# Mutating a minibinder against an amidohydrolase

The target was an amidohydrolase from Planctomycetaceae.

Target sequence: MSNPLLPDAAAVEQCQTILAHAWMVRTFVKHSQEVEDFPELMGIVRNVFDLCRAVESRVGDPPAYIHQLRKKLSKLKKASIQFANDAPLASDHTNFRQAVISIDACVRDLEAIVARFPQARPPGPAFSPAIDSSKLDTDDDPDTGD

Starting binder sequence: DDDDDDDDDDDDIRRLLRFIPLAFPYQLTGSGMSPEQWRRFFKELLKKILKKNGREDLIPEVEKW

Structure prediction before any mutation:
């Protein structure tokens, strides 16, 4: 009898589908002429890449997956907002407007999934967060990020 | 110090080849494009990347999707 508020494989599969779409959109941006003239566009490219890579080793562990996603999602959201501001300055093409809308939608849908599982709230940063590498980044992963 | 070298075109090609033919069961809220429009968009992106990387031999297969 599992708590229905705990992350499960179905939630991870939804996140993977959303992130696959985001990956394809960042790939469009990465290969655009506009990125040559506006390197600021690489921000969304890198942040989508980083998030996807940060979670994909945890696909088989839904609580760890959602925990890592929650940790990284605010950075992706900030990058998506910056992308929405930068893209109109870099391009008049409809494809860039659609890319902005699509990334924003992906972030919203990921936020909605993460919000379904409040049980994994940080236990509290009662101490200044122990940002020591031994604990935070890939702690469930046996590595300390190398 | 992570995988900077892994963000290359081969990974883009592999993921696009895998994802596009599966159809998009995910429907983006508020995106304004239908699943068919997204599939066409990403097919064109993949063809551009294939040309850039000397893999035009794969374009006829992509066109079938």
């Amino acid at each position: 009898m599992s708590n229905p508020l705990l992350p499960d494989a179905a939630a991870v599969e939804q996140c993977q589908t959303i992130l696959a779409h985001a990956w394809m959109v960042r790939t469009f941006v990465k290969h655009s002429q506009e990125v040559e003239d506006f390197p600021e566009l690489m921000g969304i490219v890198r942040n989508v890449f980083d998030l996807c890579r940060a979670v994909e080793s945890r696909v088989g562990d839904p609580p760890a997956y959602i925990h890592q996603l929650r940790k990284k999602l605010s950075k992706l959201k900030k990058a998506s907002i910056q992308f929405a501001n930068d893209a109109p300055l870099a391009s008049d093409h409809t494809n860039f407007r659609q890319a902005v809308i699509s990334i924003d939608a992906c972030v919203r849908d990921l936020e909605a999934i993460v919000a379904r599982f409040p049980q994994a709230r940080p236990p509290g940063p009662a101490f200044s967060p122990a940002i020591d590498s031994s604990k935070l980044d890939t702690d469930d992963d046996p590595d300390t990020g190398d | 110090d992570d995988d900077d070298d892994d963000d290359d075109d081969d990974d883009d090609i592999r993921r696009l080849l895998r994802f596009i033919p599966l159809a998009f069961p995910y429907q983006l809220t508020g995106s304004g494009m239908s699943p068919e429009q997204w599939r066409r968009f990403f097919k064109e992106l993949l063809k551009k990347i294939l040309k850039k990387n000397g893999r035009e031999d794969l374009i006829p297969e992509v066109e079938k999707w």

All structures and binding effects were predicted by computation, and none was measured experimentally.

## 1. Asp6Tyr, Arg15Glu and Leu16Met

The first variant combined Asp6Tyr, in the binder's acidic N-terminal loop, with Arg15Glu and Leu16Met in helix 1. Computed binding went down, so the starting sequence remained the working design.

Tyr6 lost the salt bridge to target Arg53 and Glu15 the one to target Glu56, while binder Asp7 lost its bridges to target Arg26 and Lys30. Met16 added packing against target Thr27, apparently too little to replace the charge pairing.

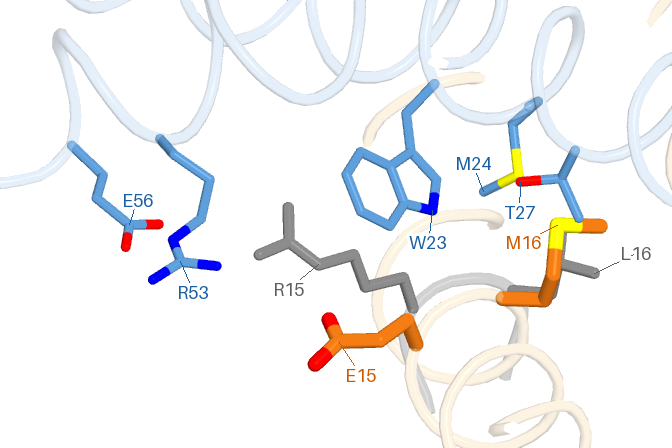
Arg15Glu and Leu16Met near target Trp23, Met24, Thr27, Arg53 and Glu56, with old side chains gray, new ones orange and target residues blue. The close-ups each come from a single predicted structure, whose polar contacts are dashed; the text counts only contacts that most of the models share.

## 2. Asp11Glu, Leu28Pro and Phe42Leu

With Asp11Glu in helix 1, Leu28Pro in the connecting loop and Phe42Leu in helix 2, computed binding went up. This variant became the working design.

Each mutated residue gave up contacts: Glu11 left target Trp23, Pro28 only grazed the target, and Leu42 kept target His21 but lost Met24 and Val25. However, the binder shifted, bringing its Leu22 and Ala23 against target Ala20. The new seating may explain the gain, which could not be assigned to any one mutation.

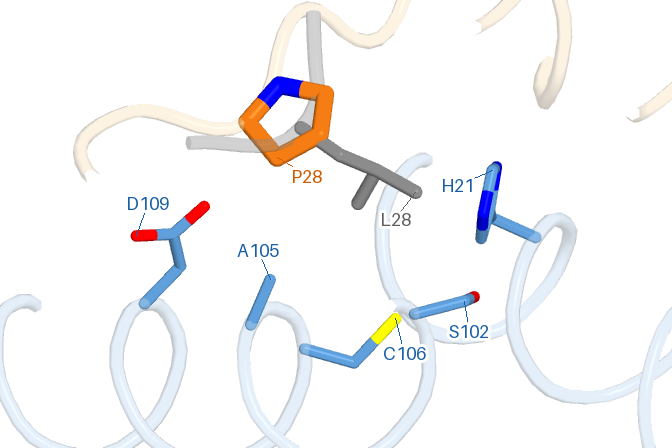
Leu28Pro beside target His21, Ser102, Ala105 and Asp109.

## 3. Leu16Phe, Tyr26Asn and Ser31Tyr

Leu16Phe in helix 1 accompanied the loop mutations Tyr26Asn and Ser31Tyr. Computed binding fell, and the variant was set aside.

Tyr26 had rested against target Ile18, His21 and Cys106 and hydrogen-bonded to Asp109. Asn26 made only a backbone hydrogen bond to target His21, and the binder moved. Losing the ring probably outweighed the broader packing of Phe16 and Tyr31.

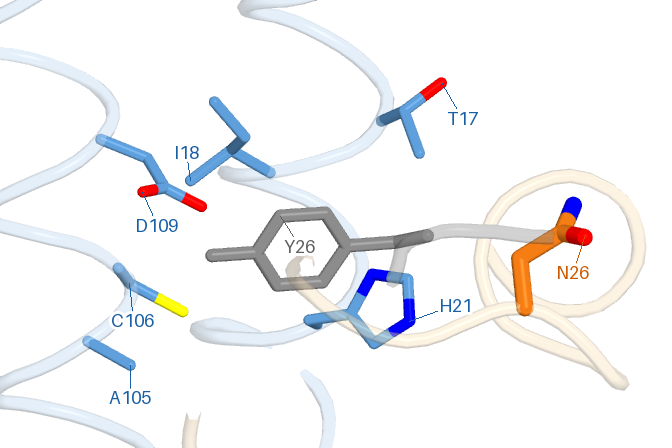
Tyr26Asn among target Ile18, His21, Cys106 and Asp109.

## 4. Phe41Leu

Phe41Leu, alone in helix 2, sent computed binding sharply down. Phenylalanine was retained.

Its ring had spanned target Val25, Gln98, Ala99 and Ser102, whereas leucine reached only Gln98. Both side chains are hydrophobic, so size and shape were probably what mattered in bridging these helical segments of the target.

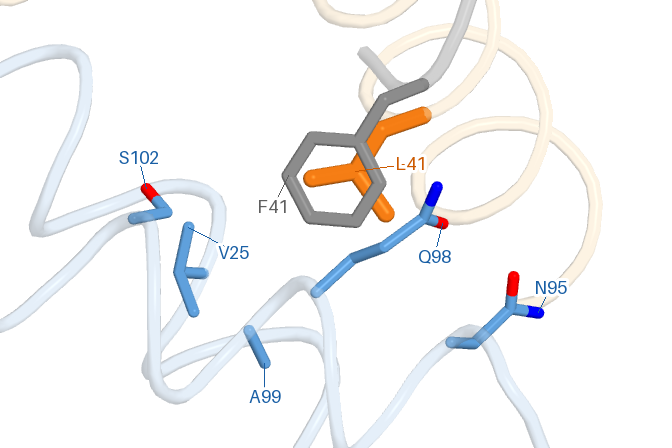
Phe41Leu facing target Val25, Gln98, Ala99 and Ser102.

## 5. Leu45Ile

The helix 2 mutation Leu45Ile raised computed binding and joined the working design.

Isoleucine kept leucine's contacts with target Val25 and Phe28 and added Met24. Nearby, binder Glu44 and Lys48 gained hydrogen bonds to target Asn95. Branching closer to the backbone apparently fitted this hydrophobic patch better without adding bulk.

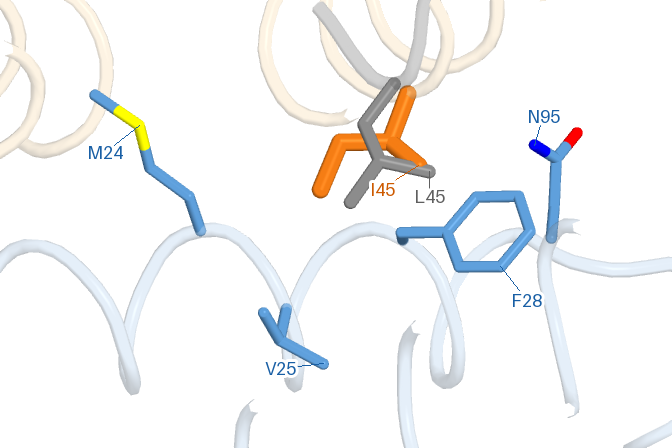
Leu45Ile with target Met24, Val25, Phe28 and Asn95.

## 6. Glu44Asn

After Glu44Asn in helix 2, computed binding was about the same, and glutamate stayed.

The shorter asparagine only brushed target Asn95, and the hydrogen bonds to it from binder positions 44 and 48 disappeared. They therefore seemed dispensable, suggesting that the benefit of Ile45 came mainly from packing.

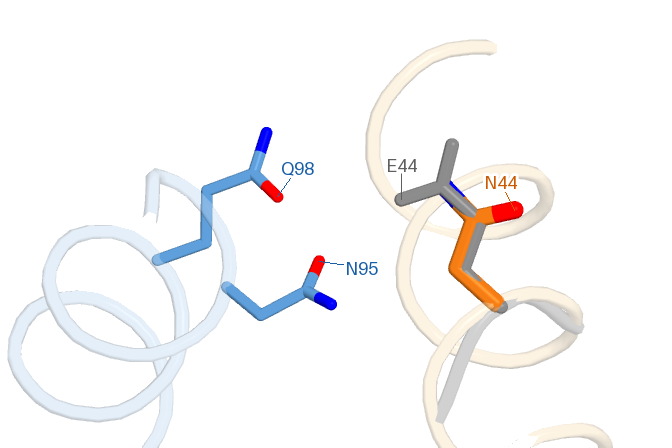
Glu44Asn near target Asn95 and Gln98.

## 7. Leu22Ile

Leu22Ile in helix 1 left computed binding essentially unchanged and was not adopted.

Both isomers lay against target Thr17 and Ala20. Elsewhere, binder Ile20 and Ala23 lost target Met24, while binder Lys48 gained a hydrogen bond to target His93. Branching seemed to matter less here than at binder position 45.

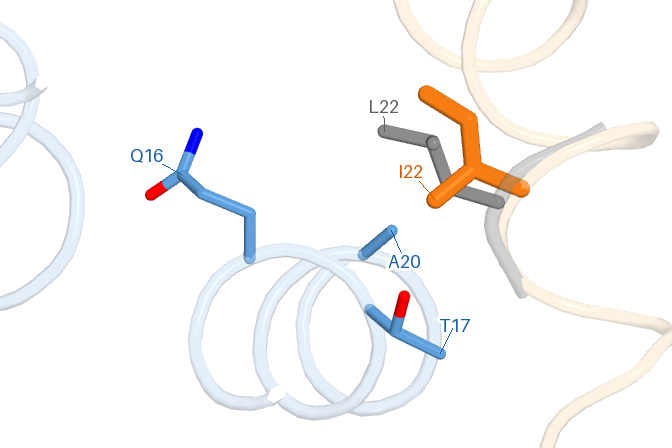
Leu22Ile beside target Gln16, Thr17 and Ala20.

## 8. Asp12Tyr, Ala23Ile and Ile49Phe

This variant carried Asp12Tyr and Ala23Ile in helix 1 and Ile49Phe in helix 2. Computed binding dropped steeply, and none was kept.

Asp12 had formed salt bridges with target Arg26 and Lys30 and a hydrogen bond with His31. Tyrosine offered only packing, against target Trp23, Met24 and Thr27. Removing an acid from this basic patch was a plausible cause, although the bulkier Ile23 and Phe49, which exchanged target Phe28 for His31, may have contributed.

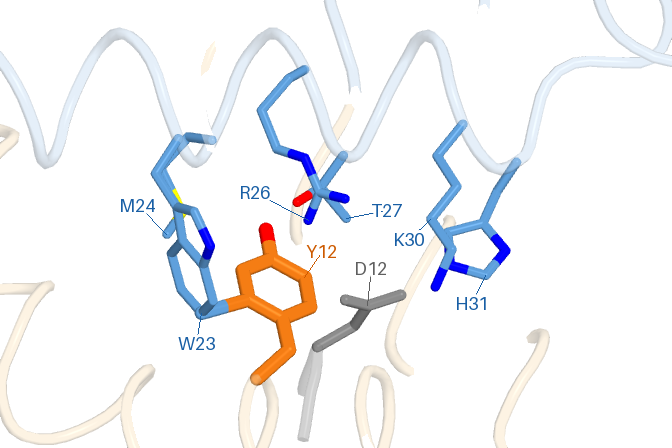
Asp12Tyr among target Trp23, Arg26, Thr27, Lys30 and His31.

## 9. Ile49Asn

When Ile49Asn was introduced into helix 2, computed binding went far down. The working design kept isoleucine.

Asparagine still touched target Thr27 and Phe28 and even hydrogen-bonded to the latter's backbone, but binder Ile20 lost target Met24 and binder Lys52 lost its hydrogen bond to target His31. Stripping water from an amide is costly, and the new bond probably could not repay that cost.

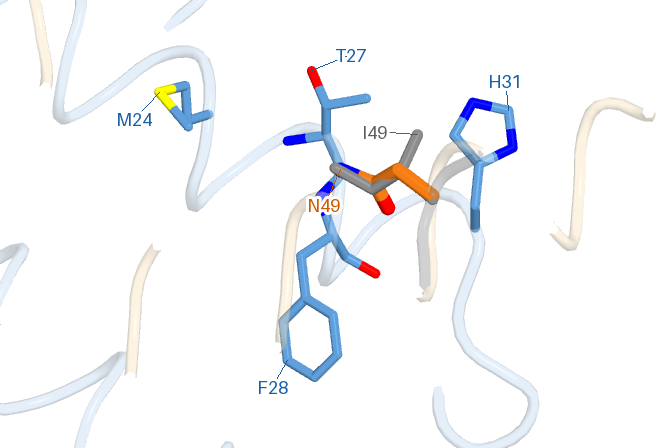
Ile49Asn near target Met24, Thr27, Phe28 and His31.

## 10. Asp6Tyr

Tested alone, the N-terminal loop mutation Asp6Tyr hardly moved computed binding and was not carried forward.

Tyrosine gave up the salt bridge to target Arg53 and only skimmed Met42 and Phe49. That bridge appeared expendable, hinting that the other mutations mattered in variant 1, although the working design had since changed.

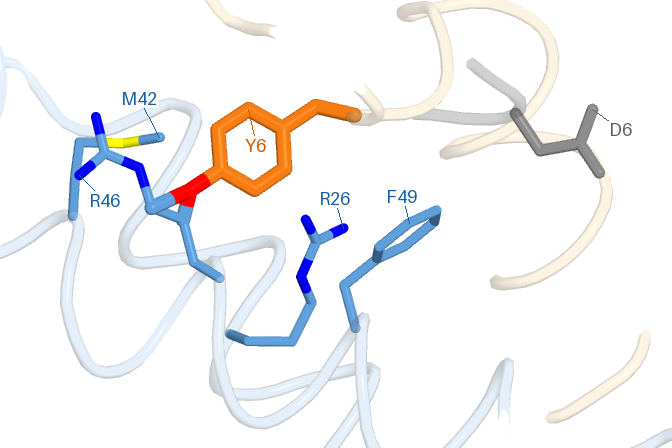
Asp6Tyr near target Arg26, Met42, Arg46 and Phe49, with the old binder superimposed on the new pose.

## 11. Gln27Asn, Glu44Asp and Ile45Val

Gln27Asn in the connecting loop was combined with Glu44Asp and Ile45Val in helix 2. A large fall in computed binding followed, and the variant was discarded.

The binder could not be placed reliably, so no new contacts could explain the result. Shortening Ile45 might have weakened packing against target Met24, Val25 and Phe28, but that mutation was not isolated.

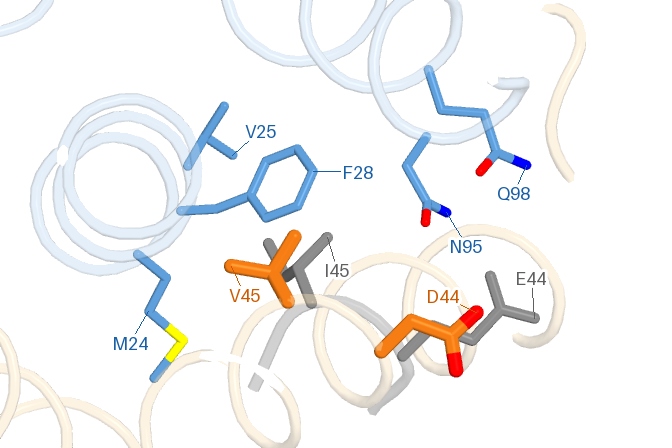
Ile45Val and Glu44Asp overlaid on the earlier design's pose, near target Met24, Val25, Phe28 and Asn95.

## 12. Asp3Ala

With Asp3Ala in the N-terminal loop, computed binding stayed roughly level, and the working design was unchanged.

Neither side chain made lasting contact with the target, which probably explained the tolerance. Binder Phe41 lost its contact with target Ser102 at no evident cost.

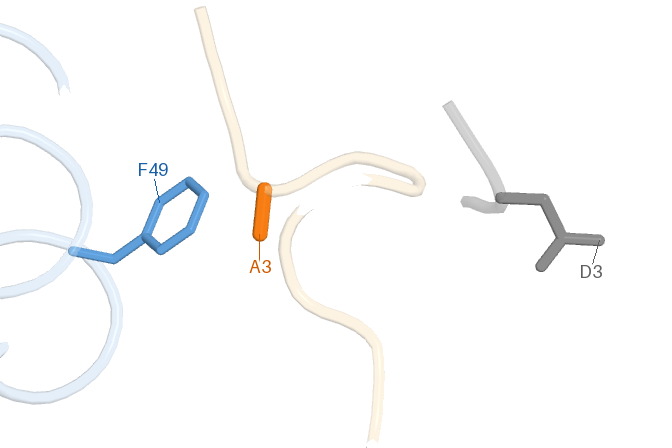
Asp3Ala and target Phe49, with the old binder superimposed on the new pose.

## 13. Asp7Gln, Pro28Tyr and Ile49His

The loop mutations Asp7Gln and Pro28Tyr, together with Ile49His in helix 2, lowered computed binding greatly. All were dropped.

No dependable bound arrangement emerged, leaving the cause uncertain. Asp7 had paired with target Arg26 and Lys30, and neutral glutamine cannot form salt bridges. Histidine, like asparagine earlier, also made binder position 49 more polar.

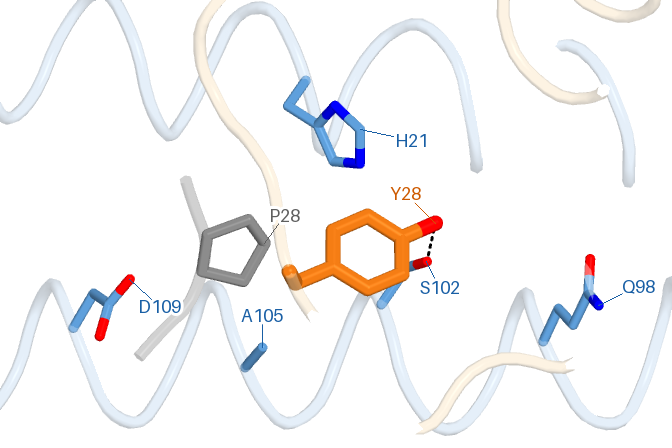
Pro28Tyr with target His21, Gln98, Ser102, Ala105 and Asp109.

## 14. Ile20Glu, Leu22Phe and Lys52Arg

Ile20Glu and Leu22Phe in helix 1 came with Lys52Arg in helix 2. Computed binding went down by a wide margin, so the working design stood.

Glu20 lost target Met24, Phe22 lost target Thr17 and Ala20, and binder Ala23 lost its packing as well. Arg52 gained a salt bridge to target Glu36, which apparently could not offset the loosening of helix 1.

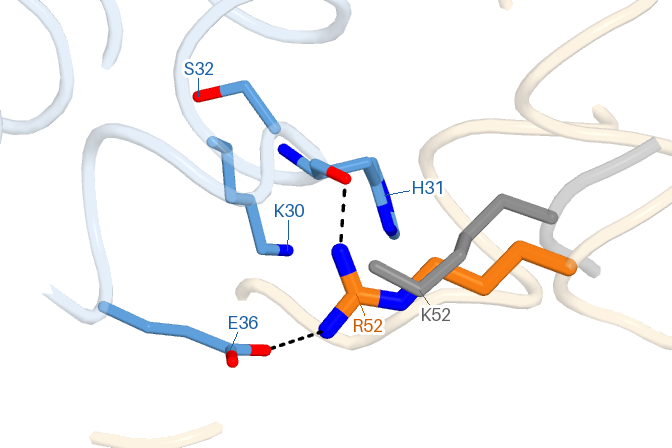
Lys52Arg near target Lys30, His31, Ser32 and Glu36.

## 15. Lys52Arg

By itself, Lys52Arg in helix 2 made little difference to computed binding, and lysine remained.

Arginine preserved the hydrogen bond to the backbone of target His31 and again paired with Glu36. Salt bridges often yield little when water competes for the charges. This result pointed to Ile20Glu, Leu22Phe or both as the source of the preceding loss.

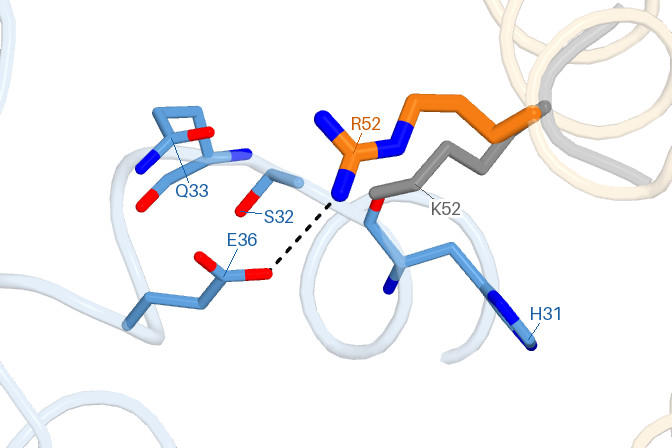
Lys52Arg beside target His31, Ser32, Gln33 and Glu36.

## 16. Tyr26Gln, Thr29Arg and Leu46Phe

With Tyr26Gln and Thr29Arg in the connecting loop and Leu46Phe in helix 2, computed binding fell heavily. The variant was rejected.

Gln26 replaced the ring's contacts with just a backbone hydrogen bond to target His21. Arg29 lost threonine's hydrogen bonds to target Arg108 and Asp109, and Phe46 lost target Met24. As in variant 3, the result suggested a role for Tyr26 without isolating it.

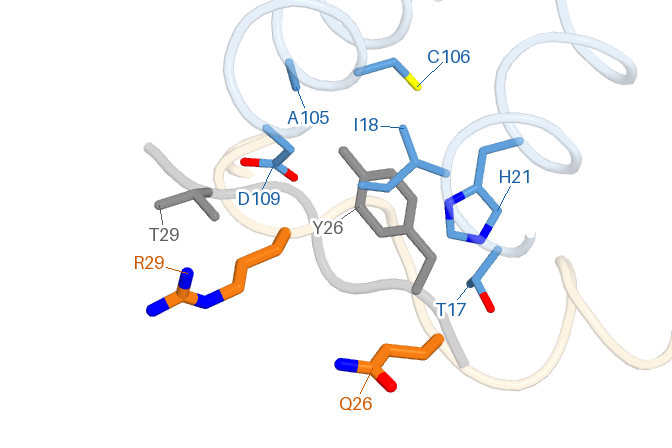
Tyr26Gln and Thr29Arg among target Ile18, His21, Cys106 and Asp109.

## The resulting design and the target's preferences

The best design carried Asp11Glu, Leu28Pro, Phe42Leu and Leu45Ile, and its computed binding was far above that of the start.

Final binder sequence: DDDDDDDDDDEDIRRLLRFIPLAFPYQPTGSGMSPEQWRRFLKEILKKILKKNGREDLIPEVEKW

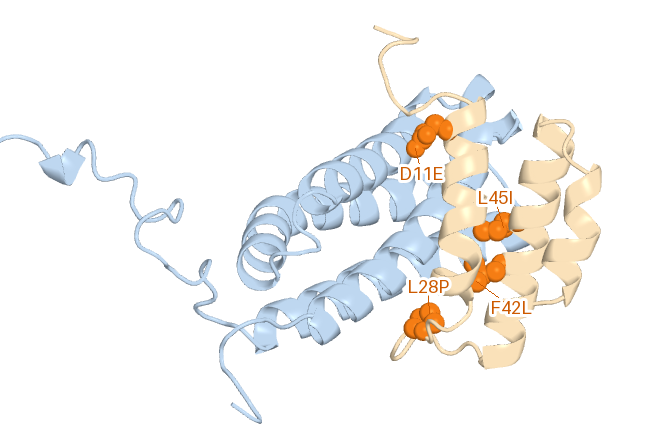
The final complex, with the target pale blue, the binder pale orange and side chains that differ from the start as orange spheres.

The predictions favored a closely fitted hydrophobic face on binder helix 2: aromatic Phe41 spanning target Val25 and Gln98, branched Ile45 against target Met24, Val25 and Phe28, and nonpolar Ile49 against target Thr27 and Phe28. Single mutations supported each preference.

Combined mutations suggested, less firmly, keeping binder Asp7 and Asp12 opposite target Arg26 and Lys30, aliphatic residues at binder positions 20, 22 and 23, and binder Tyr26 and Thr29 to hydrogen-bond with target Asp109.

The predictions disfavored trading the ring at binder position 41 for leucine or putting a polar group at 49. Peripheral polar contacts with target Glu36, Arg53 or Asn95 could be gained or lost with little effect on computed binding.